Redesigning a nanobody against an Hpt domain, one variant at a time

Our target is an Hpt domain-containing protein from the bacterium Pararhodobacter zhoushanensis, and the chain shown may be only one domain of it. Hpt domains are helical proteins that relay phosphate groups in bacterial signalling.

Target sequence: MIDWEHVNQLRTDVGDGFDDIVEVFLQEVSDRLARVDVDADLQTLAADLHFLKGAALNLGFQDFAERCARGEDSAMAGRRGEVTLSELIQSFEDTRAAFVSGLSRQAA

The site is a mostly helical surface with three kinds of chemistry. Asp13, Asp20, Glu28 and Asp31 supply negative charge. Val14, Ile21, Val24, Phe25, Phe51 and Leu57 supply greasy surface. Lys53 adds a positive charge, with His50 and Asn58 nearby.

The binder is a nanobody, numbered here simply by counting along its chain.

Starting binder sequence: QVQLQESGGGLVQAGGSLRLSCAVSGISFSYLDMYWYRQAPGKQRELVAIILASGNTYYADSAKGRFTISRDNTKNTVYLQMDNLKPEDTAVYYCNARLDYDSYWGQGTQVTVSS

Backbone model:
């Protein structure tokens, strides 16, 4: 679900600014996800899913990023019906909750 | 193949300025998040600045107010403008590009600030 080794490396790299950077990355994912339109042209849909994949991996959100990658592949293949926005949103929300909970355990 | 090439380092007197460049090839630059790190002798590598693909920036406290990160997507290049340099800024500076789980590093460029 979450690559905690990557998250811990990010914390080491950034130091005291870690919480601020995490919020920037979370906001980037949330903003892009809110604008995904499964009825947009297929290039736009694929590009948004590609962006979400990359932004999610900044936080080590492996499972969410994989869902975005599969959606990107489906959009590129012309199969927009395989992209289920409600499942992407739910996956992000579940991952964010697990991430916040896991940060408390990692810091303890 | 992906290549990052830093340039612009050198020797400068305290109070001076340098502009570092990192040219990226072999990958779509517009999707990259670009990072600058530095490592002084005997110290751990530390983050200096980030510019995201969106254009949003972040600066470490040591860089805030003196350094500016920027990008030019038409030249596939990220820059670090360093002003009011201090001897404490002496380090090897590395650019780092991230896309998905992939991370690409340059070879580093030496910055030396004499008192």

In the starting model, binder Leu52 packs against target Phe25 and Glu28, while Ser54 and Asn56 both hydrogen-bond to Glu28. Tyr58 lies on Ile21. In the third loop, Asp100 pairs with Lys53, Arg98 pairs with Asp13, and Tyr101 packs on Asp3, Leu57 and Gln62. Every structure and every binding outcome in this talk is computed; none has been measured in a laboratory.

The first variant makes four substitutions in the binder: Asp33Lys, Leu52Val, Ser54Asp and Tyr58Phe. Asp33 hydrogen-bonds to target Asn58, and the other three touch the target as just described. The variant is predicted to bind worse, so the starting design remains the working design. The model gives no dependable pose, so the new contacts cannot be read. One plausible contributor is Asp54, which would bring a negative charge towards Glu28, but four changes at once cannot be separated.

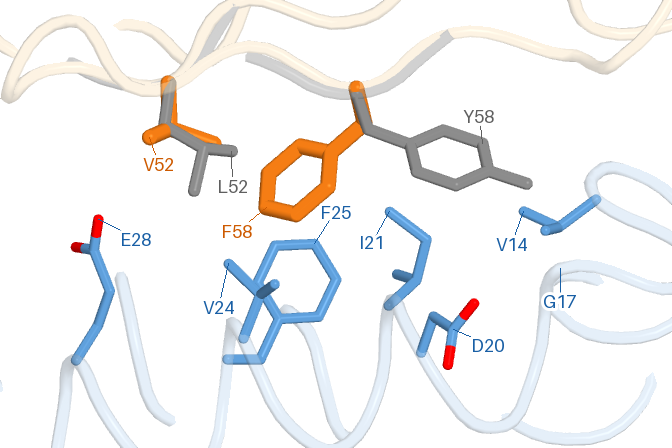
Close-up of Tyr58Phe and Leu52Val laid onto the earlier design's pose, with old side chains gray, new ones orange and target residues, including Ile21, Phe25 and Glu28, blue. In every panel, a dashed line is a polar contact in that particular model; the text counts only contacts that most of the models share.

The next variant combines Leu52Ile, Ser54Lys, Tyr58Ser and Leu99Trp. Leu52 packs on Phe25 and Glu28, Ser54 hydrogen-bonds to Glu28, and Tyr58 packs on Ile21; Leu99 has no steady contact with the target. The variant scores below the working design, which stays in place. Again the binder is not placed reliably. Serine at 58 is much smaller than tyrosine and probably covers less of Ile21, though the blame may lie with any of its companions.

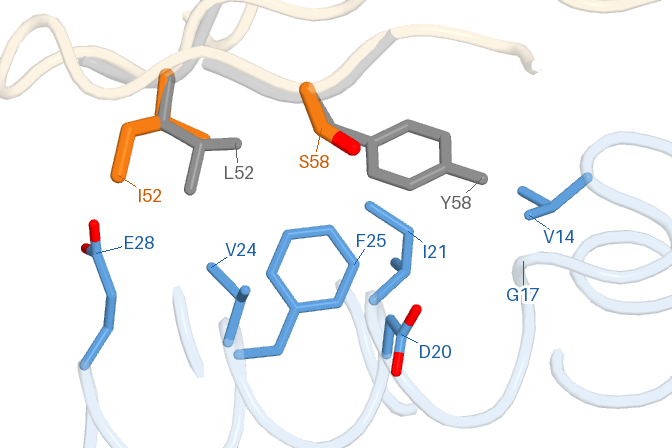
Close-up of Leu52Ile and Tyr58Ser laid onto the earlier design's pose, with target residues including Ile21, Phe25 and Glu28.

Now two substitutions in the second loop: Ala53Ile and Asn56Arg. Ala53 makes no steady contact, while Asn56 hydrogen-bonds to Glu28. Predicted binding is stronger, and this variant becomes the working design. Ile53 now packs on Phe51. Arg56 forms salt bridges with Glu28 and Asp31 and lies along Val24 and Gln27. Elsewhere, binder Lys64 pairs with Asp20, while Tyr101 loses its contact with Gln62. A positive charge facing two acids is a likely reason for the gain, but this pair of changes does not show how much each one contributes.

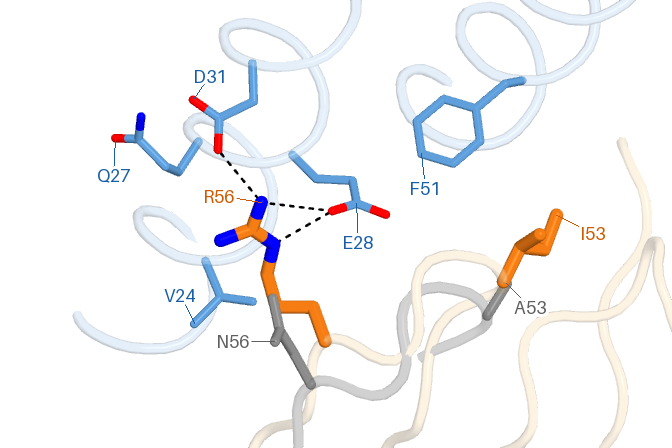
Close-up of Asn56Arg and Ala53Ile, with target residues Val24, Gln27, Glu28, Asp31 and Phe51.

From here we carry Ile53 and Arg56 forward. The next variant makes Thr57Gly and Asp100Val. Thr57 only grazes Val24; Asp100 packs on Lys53 and forms a salt bridge with it. The result is a large predicted loss, and the working design is unchanged. No trustworthy pose emerges. Valine has no charge to offer Lys53, which probably matters, although the glycine at 57 may contribute too.

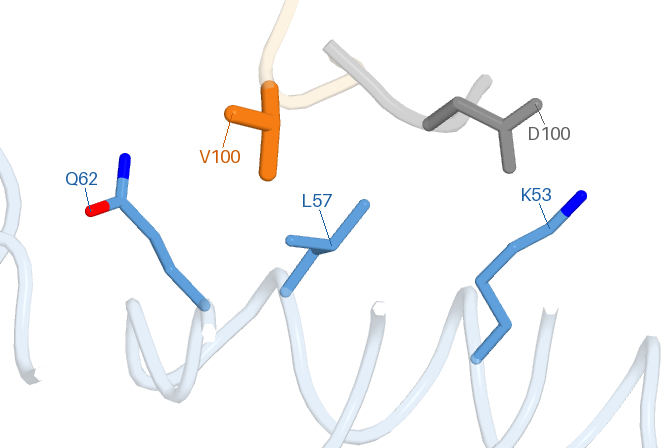
Close-up of Asp100Val laid onto the earlier design's pose, with target residues Lys53, Leu57 and Gln62.

A single substitution follows: Ser54Val. Ser54 hydrogen-bonds to Glu28 and packs on Phe51. The variant is predicted to bind much worse, and we keep serine. The modelled complex is too uncertain to list new contacts. Valine is close to serine in size but has no polar group in its side chain, so the likely cost is the hydrogen bond to Glu28.

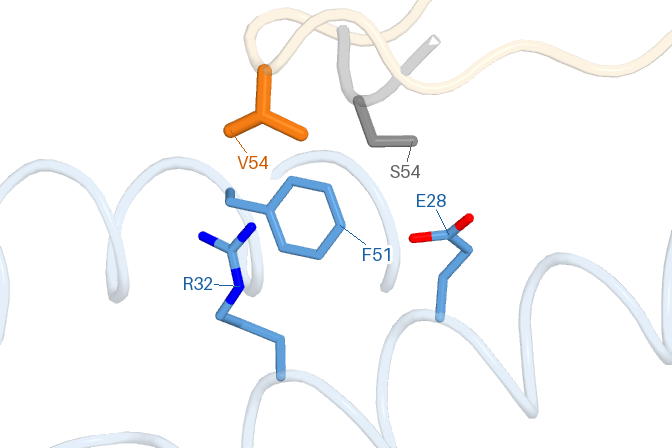
Close-up of Ser54Val, with target residues Glu28, Arg32 and Phe51.

Next come four substitutions: Tyr31His, Asp33Pro, Arg98Val and Tyr101Trp. Tyr31 just reaches His50, Asp33 hydrogen-bonds to Asn58, Arg98 lightly brushes His6, and Tyr101 packs on Leu57. Together they are predicted to impair binding, so none is kept. This time the pose is readable, and several contacts grow. His31 packs on His50 and Phe51, Pro33 on Phe25 and Asn58, Val98 on Leu57, and Trp101 on Leu57, Ala65 and Glu66. Leu52 also gains Val24. But Arg56, itself unchanged, loses both salt bridges, and Ser54 no longer packs on Phe51. The lost charge pairs may outweigh the added packing.

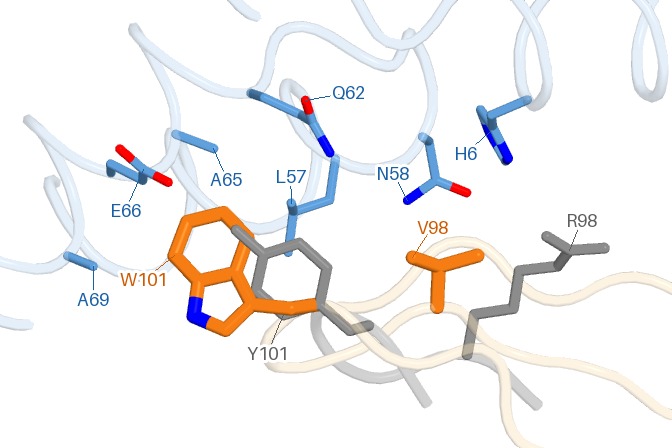
Close-up of Tyr101Trp and Arg98Val, with target residues including His6, Leu57, Ala65 and Glu66.

Two subtle changes of shape come next, Leu52Ile and Ile53Leu. Leu52 packs on Phe25 and Glu28, and Ile53 packs on Phe51. The variant scores far below the working design, which is retained. There is no pose firm enough to interpret. All these side chains are greasy and similar in size, so the fit of their branches may matter here, but the pair does not tell us which position is responsible.

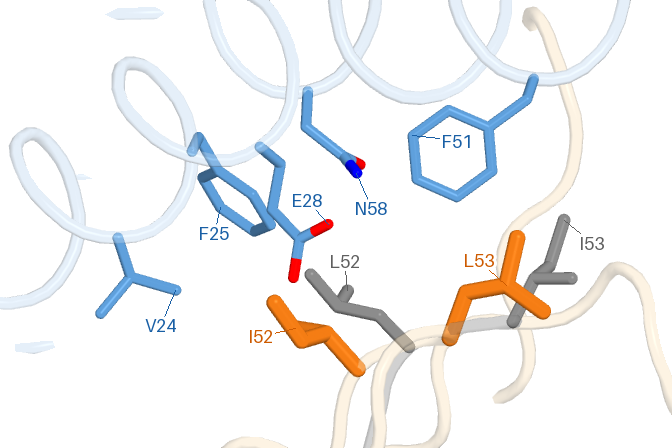
Close-up of Leu52Ile and Ile53Leu, with target residues including Phe25, Glu28 and Phe51.

We turn to Arg56 alone, with Arg56Gln. The arginine pairs with Glu28 and Asp31 and packs on Val24, Gln27 and Glu28. Predicted binding is much weaker, so arginine stays. The model cannot settle the complex. Glutamine is polar but uncharged, which suggests that the positive charge opposite those two acids is important.

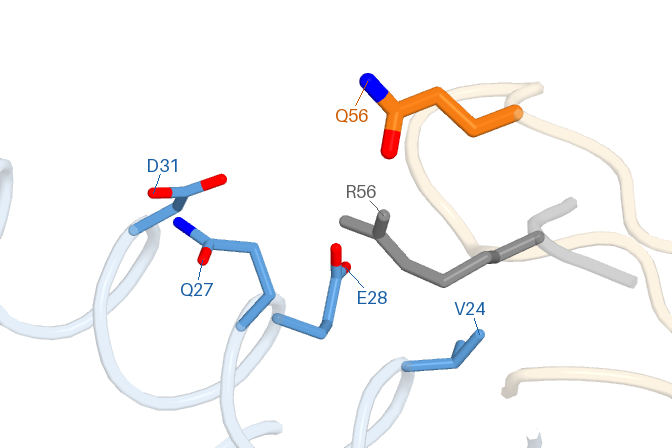
Close-up of Arg56Gln, with target residues Val24, Gln27, Glu28 and Asp31.

The same arginine is tested again, now as Arg56Gly, which removes the side chain that makes those salt bridges and packing contacts. Here too there is a large predicted loss, and the working design stands. The new arrangement remains unresolved. Glycine offers neither charge nor reach, in keeping with the glutamine result.

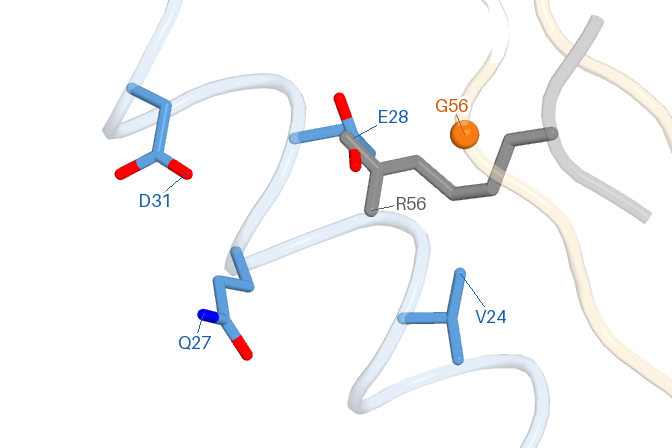
Close-up of Arg56Gly, with target residues Val24, Gln27, Glu28 and Asp31.

Back to position 52, this time by itself: Leu52Tyr. The leucine packs on Phe25 and Glu28. The larger aromatic residue is predicted to impair binding severely, and leucine is kept. No new contacts can be assigned with confidence. Tyrosine is bulkier than leucine and carries a hydroxyl group, so it may simply not fit the space that leucine fills.

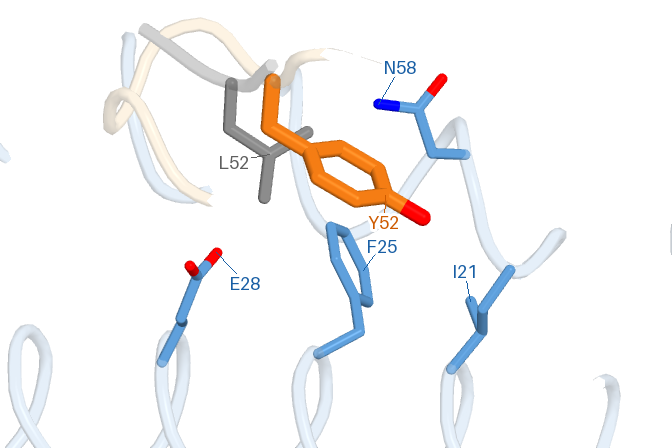
Close-up of Leu52Tyr, with target residues Ile21, Phe25, Glu28 and Asn58.

In the third loop, we try Leu99Asn. Leu99 makes only slight contact with His50. The variant scores level with the working design, and we do not carry it forward. Asn99 has no steady contact with the target, and the Lys64 salt bridge with Asp20 disappears from the model. A side chain that does so little at the interface probably has little to lose, though the missing salt bridge might have been expected to cost something.

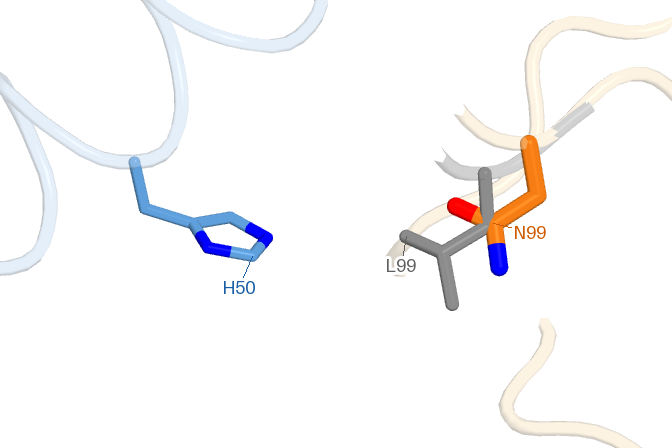
Close-up of Leu99Asn, with target residue His50.

Two neighbours in the second loop change together: Leu52Ser and Ser54Tyr. Leu52 packs on Phe25 and Glu28, while Ser54 hydrogen-bonds to Glu28 and packs on Phe51. Predicted binding is far weaker, so both original residues remain. The placement is again unreliable. Serine at 52 is small and polar, a poor match for greasy Phe25, but the larger residue at 54 could be equally to blame.

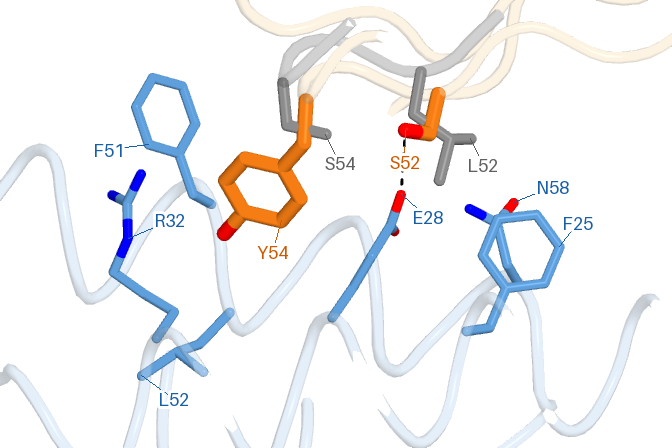
Close-up of Ser54Tyr and Leu52Ser, with target residues including Phe25, Glu28, Phe51 and the target's own Leu52.

Now one aromatic residue replaces another: Tyr58Trp. The tyrosine packs on Asp20 and Ile21. The variant is predicted to bind much better, and it becomes the working design. Trp58 reaches Val14, Gly17, Asp20, Ile21 and Val24. Around it, Tyr31 packs on Phe51, Tyr35 on Phe25, and Ile53 on Arg32, while Ser54 loses its packing on Phe51. The larger aromatic surface probably covers more of this greasy patch.

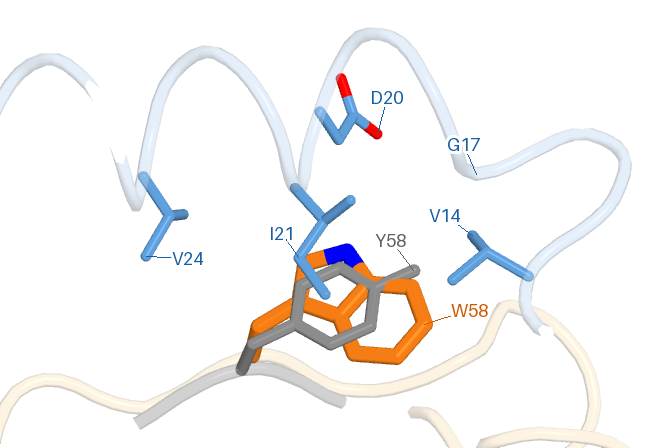
Close-up of Tyr58Trp, with target residues Val14, Gly17, Asp20, Ile21 and Val24.

With Trp58 in place, the next variant is Met34Ile. Met34 has no steady contact with the target. Predicted binding is essentially unchanged, and methionine stays. Ile34 does not touch the target either. Gln44 gains packing on Thr12, while Tyr31 loses Phe51 and Ile53 loses Arg32. Exchanging one greasy residue for another away from the target would not be expected to do much.

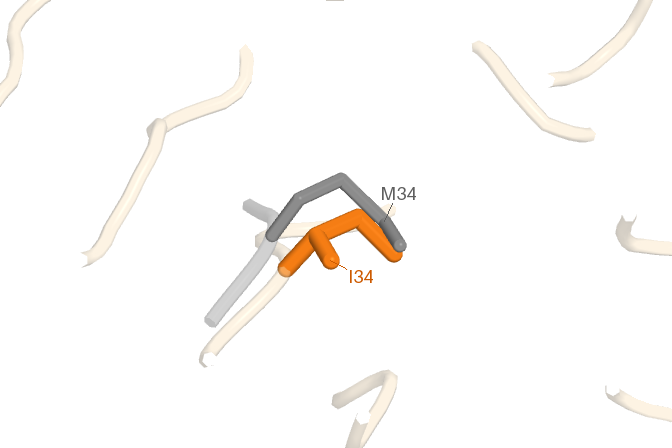
Close-up of Met34Ile, where no target residue is close enough to be drawn.

Four substitutions arrive together: Tyr31Asp, Leu32Ala, Leu99Tyr and Ser103Glu. Tyr31 packs on Phe51, Leu99 scarcely meets His50, and neither Leu32 nor Ser103 has a steady contact. The variant is predicted to improve binding, and all four changes enter the working design. Asp31 now packs on His50, but the other three new residues make no steady contact. Ser54 regains Phe51 and Tyr101 gains Lys53, while Tyr35 loses Phe25 and Ile53 loses Arg32. These modest exchanges do not clearly explain the gain, and nothing here isolates its source.

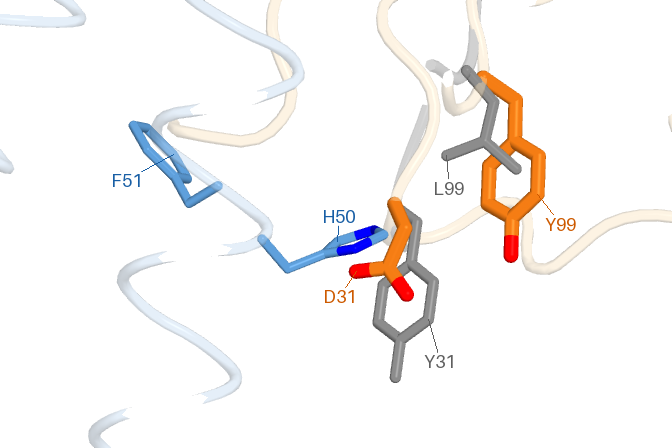
Close-up of Tyr31Asp and Leu99Tyr, with target residues His50 and Phe51.

The next group is Asp33Ala, Tyr35Phe, Leu52Pro and Tyr101Ser. Asp33 hydrogen-bonds to Asn58, although its negative charge sits close to Glu28. Tyr35 also hydrogen-bonds to Asn58, Leu52 packs on Phe25 and Glu28, and Tyr101 packs on Lys53 and Leu57. The combination scores far below the working design and is dropped. Its pose cannot be trusted. Alanine and phenylalanine cannot make side-chain hydrogen bonds to Asn58, which may be part of the loss; the changes at 52 and 101 are tangled up with it.

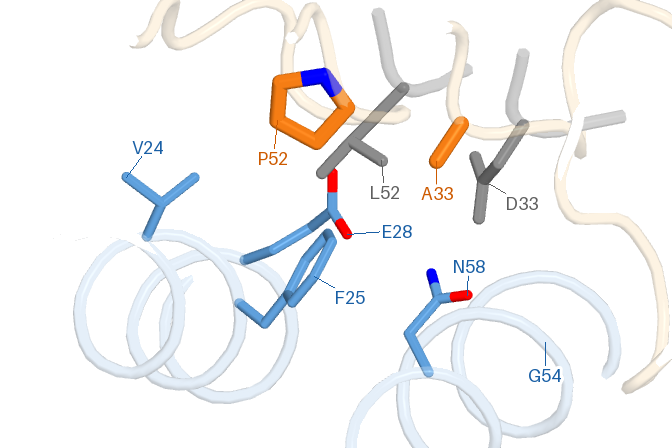
Close-up of Leu52Pro and Asp33Ala, with target residues including Phe25, Glu28 and Asn58.

A lone substitution follows, Arg98Trp. In the working design Arg98 makes only light contact with His6 and Asn58. The variant is predicted to bind much worse, so arginine remains. Yet Trp98 packs on His6, and Tyr35 packs on Phe25 again. The listed contacts do not account for so large a drop.

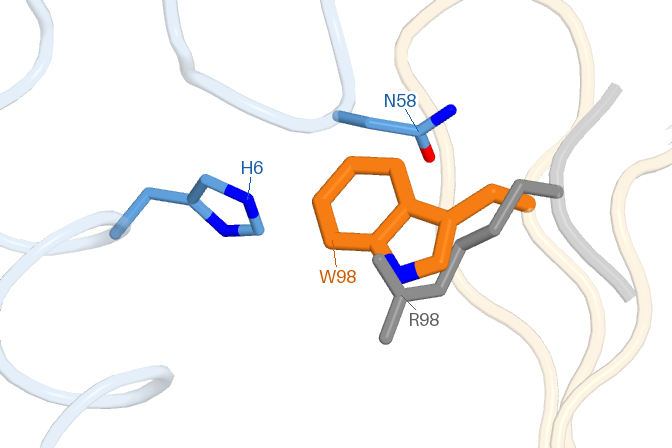
Close-up of Arg98Trp, with target residues His6 and Asn58.

Finally, we combine Asp31Val, Ser54Gly, Thr57Val and Asp100Trp. Asp31 packs on His50, Ser54 hydrogen-bonds to Glu28 and packs on Phe51, Thr57 grazes Val24, and Asp100 forms a salt bridge with Lys53. There is a large predicted loss, and the working design is kept. Trp100 packs on His50, Lys53, Gly54 and Leu57, and its backbone hydrogen-bonds to Asn58. Gly54 keeps a hydrogen bond to Glu28 through its backbone, while Val31 and Val57 touch only lightly. Among other shifts, Tyr35 loses its hydrogen bond to Asn58 and Leu47 loses its backbone link to Asp13. The added packing apparently does not repay the lost polar and charged contacts, but no single change can be singled out.

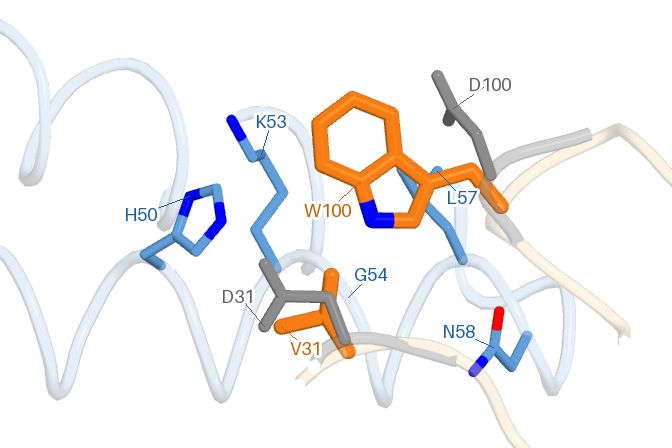
Close-up of Asp100Trp and Asp31Val, with the old binder laid onto the new pose and target residues His50, Lys53, Gly54, Leu57 and Asn58.

The best design overall is therefore the one that brought in Asp31, Ala32, Tyr99 and Glu103, on top of Ile53, Arg56 and Trp58. It is predicted to bind far better than the starting design, with a confidently modelled interface.

Final binder sequence: QVQLQESGGGLVQAGGSLRLSCAVSGISFSDADMYWYRQAPGKQRELVAIILISGRTWYADSAKGRFTISRDNTKNTVYLQMDNLKPEDTAVYYCNARYDYDEYWGQGTQVTVSS

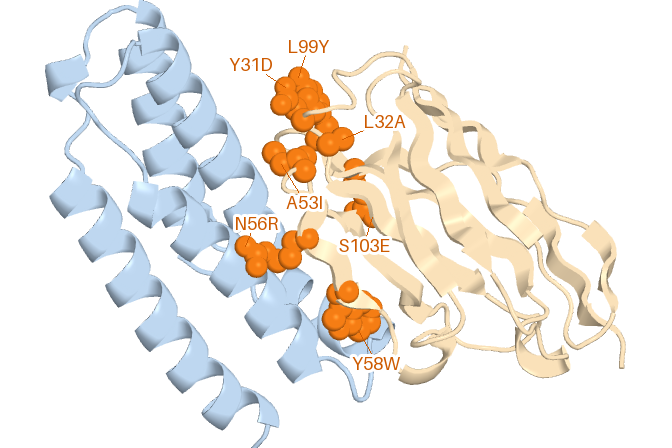
The whole final complex, with the target pale blue, the binder pale orange and the side chains that differ from the start shown as orange spheres.

So what does this target want from a binder? The predictions favor a second loop that combines charge with close greasy packing. Position 56 calls for arginine, facing Glu28 and Asp31; both glutamine and glycine, each tested alone, are predicted to be much worse. Position 58 favors a broad aromatic residue, with tryptophan well ahead of tyrosine over Val14, Ile21 and Val24. Position 52 favors leucine against Phe25: tyrosine fails by itself, and valine, isoleucine, serine and proline all appear in losing combinations. Position 54 favors serine beside Glu28, since valine alone is costly and no group that replaces this serine does well. Isoleucine at 53 suits Phe51, but its own share of the gain is unproven.

In the third loop, keep the negative charge of Asp100 opposite Lys53, though both tests of its loss included other changes. Keep Arg98 too, even though its contacts do not explain its importance. Asp33, Tyr35 and Tyr101 look worth retaining, on evidence that comes only from groups. Aspartate at 31 arrived with three other changes, so its value remains open. Above all, avoid trading charge pairs for extra packing, and do not assume that a larger side chain or more contacts will mean stronger predicted binding.